The target is a DNA/RNA-binding protein Alba-like domain-containing protein from Acidilobus.

Target sequence: MESRSRINVTSSSSAEDYALQAILEFNKGFKQVELYADSDDACKLVDVYLIMKQRMGEALRVVSADVGSSRPRGRNAGYLSIIIERLA

Starting nanobody, numbered sequentially along the chain: EVQLVESGGGLVQPGGSLTLSCAASGFTISTYIMAWYRQAPGKKRELVAGVSISGSTVYMDSVKGRFTISRDNAKNSVYLQMNSLRAEDTAVYYCAAISLSNGYPEYWGQGTLVTVSS

Computed backbone of the complex, before any changes:
């Protein structure tokens, strides 16, 4: 099993649904989950993280968070990425 | 006492179908992520399918399009419809209740054997 799984957070599901989906990815055996969103959905990505943090507390660790551009000149080409890890 | 009891396993030919059931007692499944795992001889137990409290589902790649997980909170039960079964699906299948507070399975069933053989 790869050590990291990626969830693309979009308008297609609620923040609550993505938070529960991330728990299911951990239960597939991934050690880390990357929550990734284009800038249009960055607020929802933060909401996903906060839902998970409120529930899991110290069982959830942020490995890294990153913000940048997926295309140097593209409109709405920004991204946000939060990599999380489930602890015991 | 908390229990998860699986049923519906058996012997089936390749291409056949089975429906697994998991009945919970001693707690309500409505606040848990419910999942099916399986363990083939000599292999690690692995997640097959999961269903969240909101109805979102996740499947391992090899079963997508063939298996369907569902939950019935009123009957306190979870199901796994398995279609187009293959020899590699042979395993003991376990029902699990995953805690929202830490993301780990809190309760496990005893398992039901599924054998797919020509």

All structures and binding effects described here are inferred by computation, and none has been measured.

## Variant 1: Asn102→Tyr

Asn102, in the nanobody's CDR3 loop, only grazes the target's Met56, Ala59 and Arg86. Replacing it with tyrosine is predicted to weaken binding severely, so the starting sequence remains the working design. The variant has no reliably modelled binding position. An aromatic ring may be hard to accommodate here, even though the asparagine makes little contact.

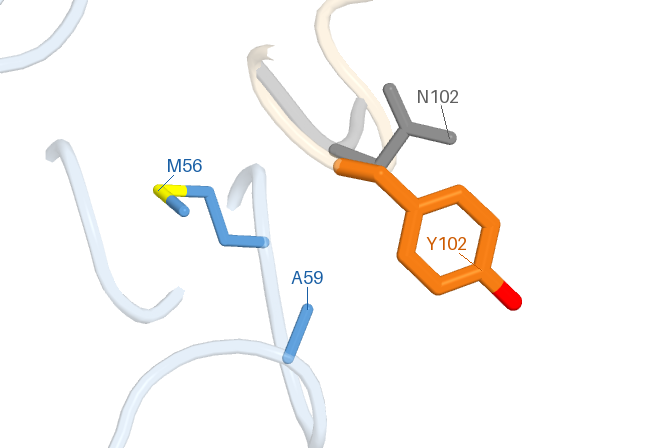
Asn102→Tyr, with the old side chain in gray, the new one in orange, and the target's Met56 and Ala59 in blue. Throughout, dashed lines are the polar contacts of just the one model drawn; only those that persist from model to model count as bonds in the text.

## Variant 2: Gly103→Tyr

Next along CDR3, Gly103 hydrogen-bonds through its backbone to the target's Asn27 and Arg86. With tyrosine here, the design underperforms badly in silico.

The tyrosine rests against target Ile23 and Arg55 and hydrogen-bonds to the latter, while the binder's Tyr37 also gains contacts. However, the backbone bond to Asn27 disappears, and binder Ile33 loses touch with target Ile23. Making room for the ring probably shifts the nanobody, at a cost the added contacts do not repay.

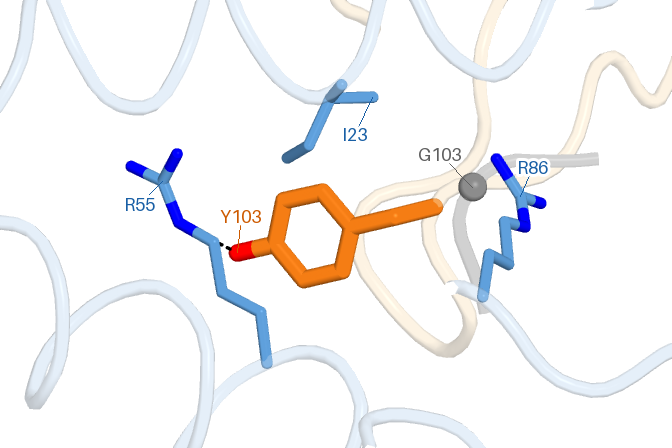
Gly103→Tyr beside target residues Ile23, Arg55 and Arg86.

## Variant 3: Ile98→Thr

Ile98 of CDR3, which lightly brushes the target's Ile23, Leu24 and Asn27, becomes threonine. The mutation is computed to be highly unfavorable, and no dependable complex emerges. Threonine keeps the branched shape but is smaller and polar, so it may be a poor neighbor for this largely hydrophobic stretch of helix.

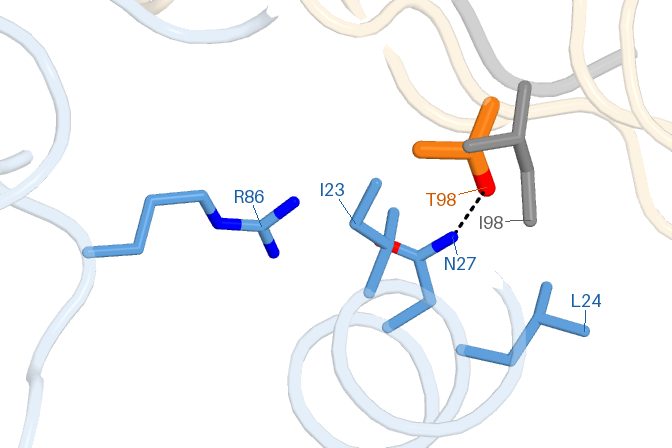
Ile98→Thr with the target's Ile23, Leu24, Asn27 and Arg86.

## Variant 4: Gly103→Glu

Glutamate replaces the CDR3 glycine whose backbone bonds to target Asn27 and Arg86. This is predicted to impair binding sharply, and the nanobody's placement becomes uncertain. Since tyrosine and glutamate are so different, the shared problem may be having a side chain at all: glycine fits tight spaces and allows backbone angles that other residues resist.

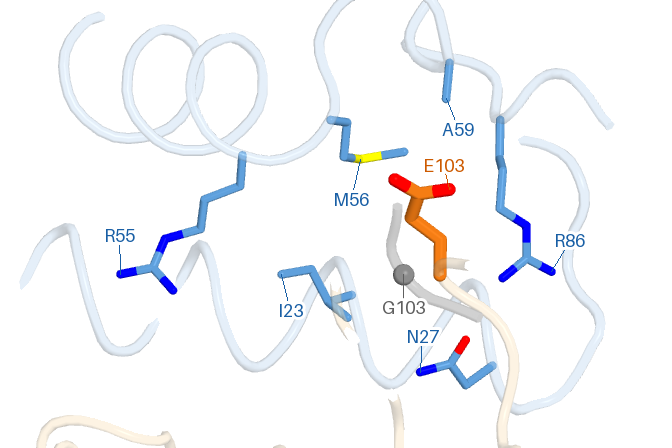
Gly103→Glu among target residues including Ile23, Asn27, Met56 and Arg86.

## Variant 5: Leu100→Met and Asn102→Asp

Two CDR3 residues change together. Leu100, in marginal contact with target Ile23, Arg55 and Met56, becomes methionine, and Asn102, skimming target Met56, Ala59 and Arg86, becomes aspartate. The pair is inferior by the score and is not kept.

Met100 settles against Arg55, Asp102 retains the same faint contacts, and binder Ser56 now meets target Asp17. These contacts do not explain the decline, and neither mutation can be blamed alone.

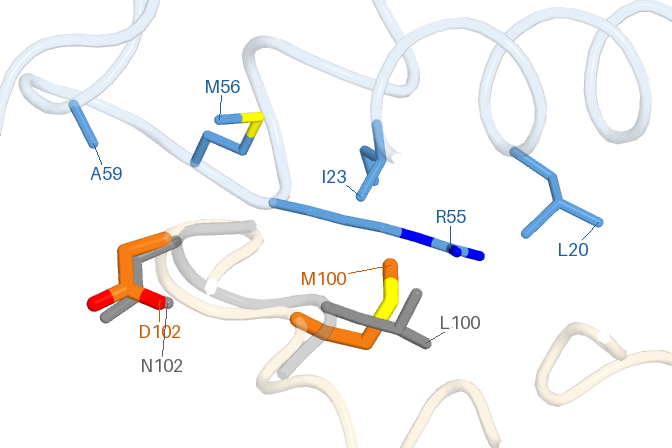
Leu100→Met and Asn102→Asp near the target's Ile23, Arg55, Met56 and Ala59.

## Variant 6: Pro105→Ile

Pro105 in CDR3 lies against the target's Asn27. Isoleucine in its place is predicted to improve binding, and this variant becomes the working design. Ile105 touches the same residue, so no new partner accounts for the gain. It may fit Asn27 more snugly, or removing proline's backbone constraint may let the loop sit more comfortably.

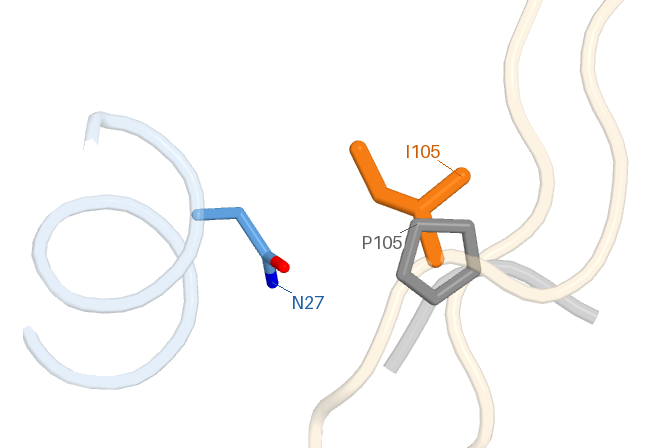
Pro105→Ile next to target Asn27.

## Variant 7: Asn102→Tyr

With Ile105 in place, tyrosine again replaces Asn102, still at the fringe of target Met56, Ala59 and Arg86. The variant greatly underperforms the working design in silico. This time the complex can be modelled, and the tyrosine makes only the same glancing contacts. They leave the penalty unexplained, though asparagine may help shape the loop.

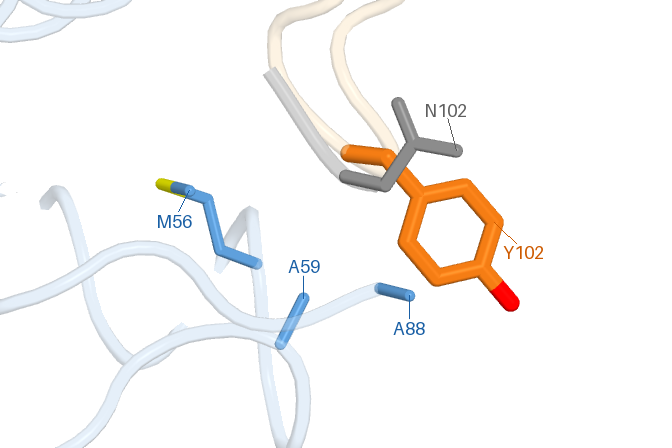
Asn102→Tyr with target residues Met56, Ala59 and Ala88.

## Variant 8: Tyr104→Glu

Tyr104 of CDR3, which leans on the target's Arg86, is changed to glutamate. Binding is predicted to weaken greatly, and no convincing bound arrangement is found. An acid could in principle pair with arginine, but the broad surface of the ring seems to matter more than an opposite charge.

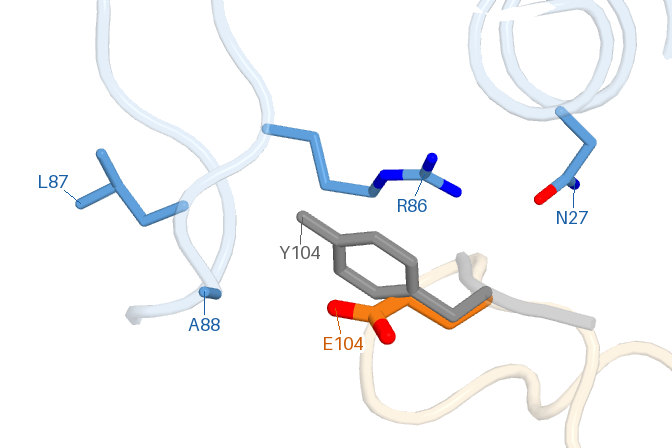
Tyr104→Glu alongside the target's Asn27, Arg86, Leu87 and Ala88.

## Variant 9: Ser54→Lys and Val58→Ile

In CDR2, lysine replaces Ser54, which hardly reaches target Glu16, and isoleucine replaces Val58, which sits on target Leu20, Gln21 and Leu24. The combination is superior by the score, and both mutations join the working design.

Lys54 lies along Glu16, although it also approaches the target's positively charged Arg55. Ile58 keeps valine's partners. Elsewhere, binder Ser56 gains contact with target Glu16, and binder Tyr104 with target Ala88. The larger side chains plausibly cover the helix more fully, but their contributions cannot be separated.

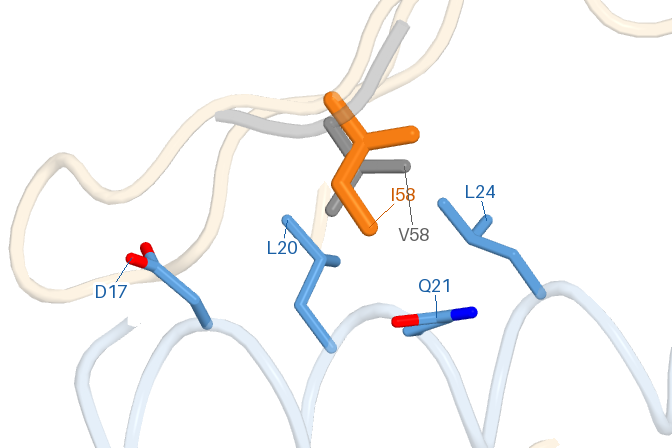
Val58→Ile with target residues Asp17, Leu20, Gln21 and Leu24.

## Variant 10: Ile105→Trp

Tryptophan takes the place of Ile105, which rests on target Asn27 from CDR3. The change is computed to be strongly unfavorable and leaves no trustworthy model of the complex. A site that accepts proline and prefers isoleucine probably lacks room for a rigid double ring.

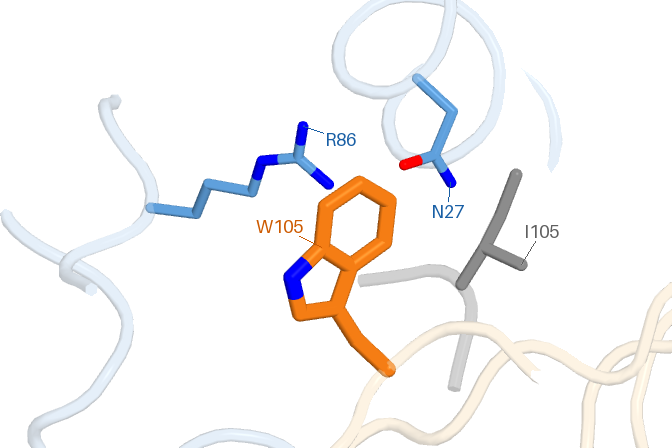
Ile105→Trp overlaid on the working design's pose, with target Asn27 and Arg86.

## Variant 11: Tyr104→Leu and Ile105→Phe

In CDR3, Tyr104 contacts target Arg86 and Ala88, and Ile105 contacts target Asn27. Changing them to leucine and phenylalanine, respectively, is predicted to impair binding heavily. The binding geometry is unresolved. Losing the ring at 104 and adding one at 105 both echo earlier unfavorable mutations, so either or both could be responsible.

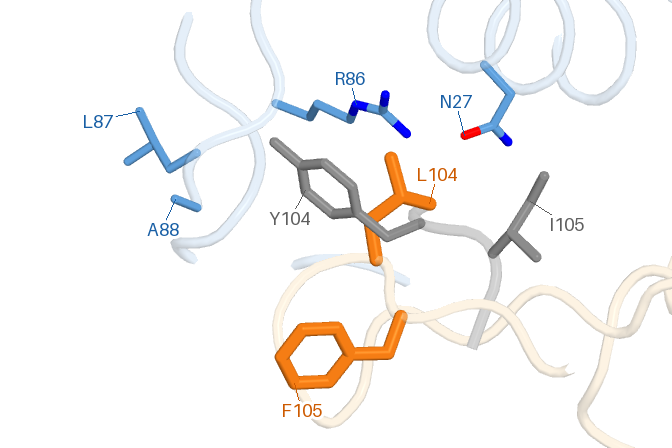
Tyr104→Leu and Ile105→Phe superimposed on the working design's pose, near target Asn27, Arg86, Leu87 and Ala88.

## Variant 12: Ile58→Arg

Ile58 in CDR2 covers the target's Leu20, Gln21 and Leu24. The arginine variant outperforms the working design in silico and takes its place.

Arg58 preserves those contacts and adds a hydrogen bond to Gln21. In the binder's framework, Tyr37 gains a hydrogen bond to the backbone of target Asn27, and Leu47 comes against target Lys28. Arginine likely suits this mixed surface because its hydrocarbon stem can lie over the leucines while its polar tip engages the glutamine.

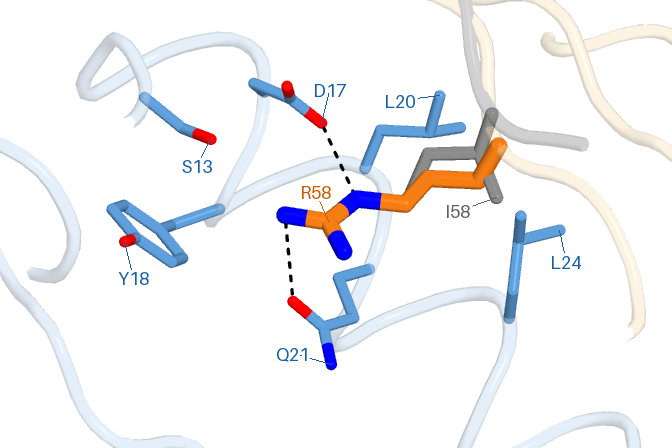
Ile58→Arg among target residues including Asp17, Leu20, Gln21 and Leu24.

## Variant 13: Leu100→Glu

Leu100 of CDR3, now nestled against target Arg55, becomes glutamate. Predicted binding is essentially unchanged, and leucine stays. Glu100 keeps the contact and forms a salt bridge with Arg55. Binder Arg58 also reaches target Asp17, but binder Ser52 loses its hydrogen bond to target Glu16. That loss, or the cost of stripping water from the charges, may cancel the gains.

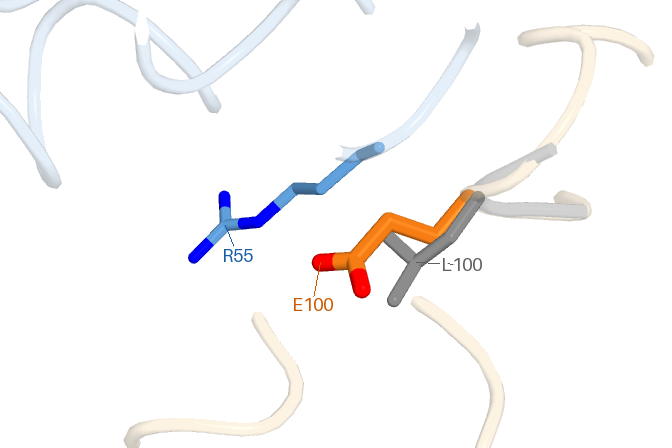
Leu100→Glu beside the target's Arg55.

## Variant 14: Gly103→Met and Tyr104→Ile

Methionine replaces Gly103, with its backbone bonds to target Asn27 and Arg86, and isoleucine replaces Tyr104, which spans target Arg86, Leu87 and Ala88. This CDR3 variant is far inferior by the score and cannot be placed on the target with confidence. Crowding at 103 and loss of the ring at 104 are both plausible causes.

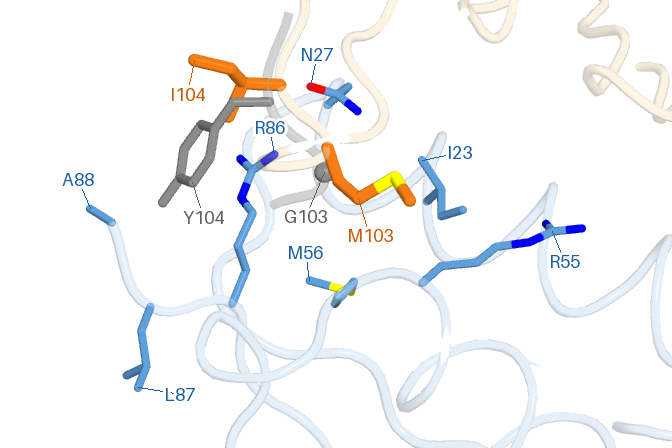
Gly103→Met and Tyr104→Ile with target residues including Asn27, Arg86, Leu87 and Ala88.

## Variant 15: Lys54→Asp

Lys54 in CDR2 touches target Glu16 and lies near target Arg55. Reversing its charge with aspartate is computed to be roughly neutral, so the working design keeps lysine. Asp54 still touches Glu16, now as a like charge. With an acid and a base both nearby, this site may have little reason to prefer either sign.

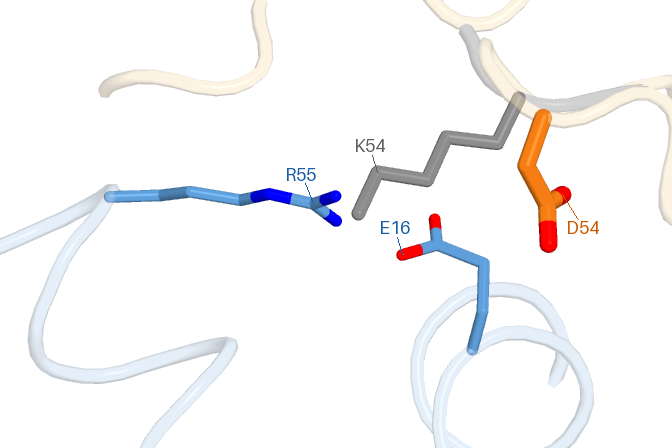
Lys54→Asp with the target's Glu16 and Arg55.

## Variant 16: Gly103→Glu

Glutamate is tried at Gly103 in the updated working design, where the CDR3 backbone still bonds to target Asn27 and Arg86. It is predicted to weaken binding drastically, again without a well-defined complex. The gains elsewhere apparently do not relax the need for glycine.

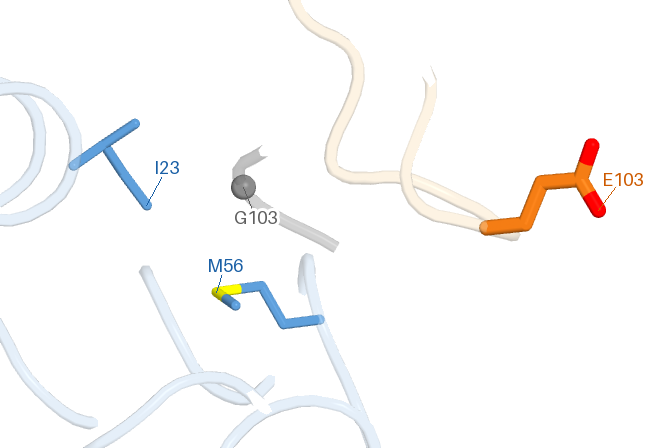
Gly103→Glu laid onto the working design's pose, near target Ile23 and Met56.

## Variant 17: Ile98→Lys

Ile98 of CDR3, now pressed against target Asn27, becomes lysine. The variant underperforms by a wide margin in silico, has no clear binding orientation, and is not kept. Together with the threonine result, this suggests that the position needs a hydrophobic side chain, whether to meet the target or to support the loop.

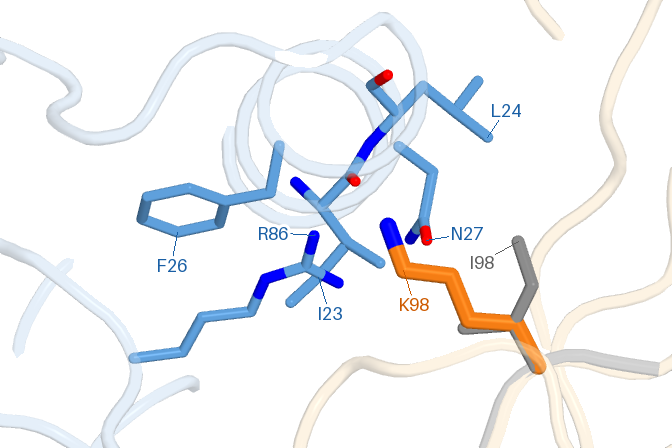
Ile98→Lys overlaid on the working design's pose, with target Ile23, Leu24, Phe26, Asn27 and Arg86.

## The final design and the target's preferences

The best design in the series is variant 12, which differs from the start by Ser54→Lys, Val58→Arg and Pro105→Ile. It is far superior to the start by the score, and its interface is modelled with confidence.

Final sequence: EVQLVESGGGLVQPGGSLTLSCAASGFTISTYIMAWYRQAPGKKRELVAGVSIKGSTRYMDSVKGRFTISRDNAKNSVYLQMNSLRAEDTAVYYCAAISLSNGYIEYWGQGTLVTVSS

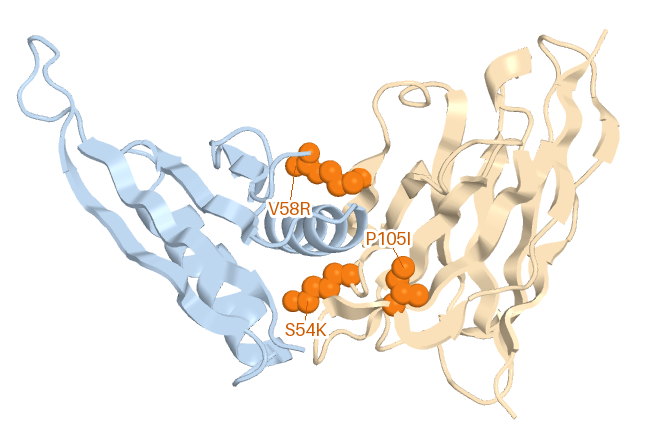
The final complex, with the target in pale blue, the binder in pale orange, and side chains that differ from the start as orange spheres.

The predictions favor a binder that covers the target helix running from Glu16 to Lys28 and reaches across to the target's Arg86, Leu87 and Ala88. Along the helix, binder Ile33 and Leu47 supply hydrophobic contact, while Tyr37 and Ser52 supply hydrogen bonds, though none of these was varied. At binder position 58, arginine does best of the residues tried, probably because it offers both kinds of interaction.

CDR3 is the most demanding region tested. The predictions favor hydrophobic isoleucine at 98, asparagine at 102, glycine at 103 with its backbone bonded to target Asn27 and Arg86, tyrosine at 104 against the target's C-terminal residues, and a medium-sized aliphatic side chain at 105. Binder positions 54 and 100 appear more forgiving, with no clear predicted gain from a charge reversal at the first or a salt bridge at the second.

The changes to avoid, by these predictions, are polar or charged residues at binder position 98, bulky rings at 102 or 105, a side chain at 103, and loss of the aromatic ring at 104.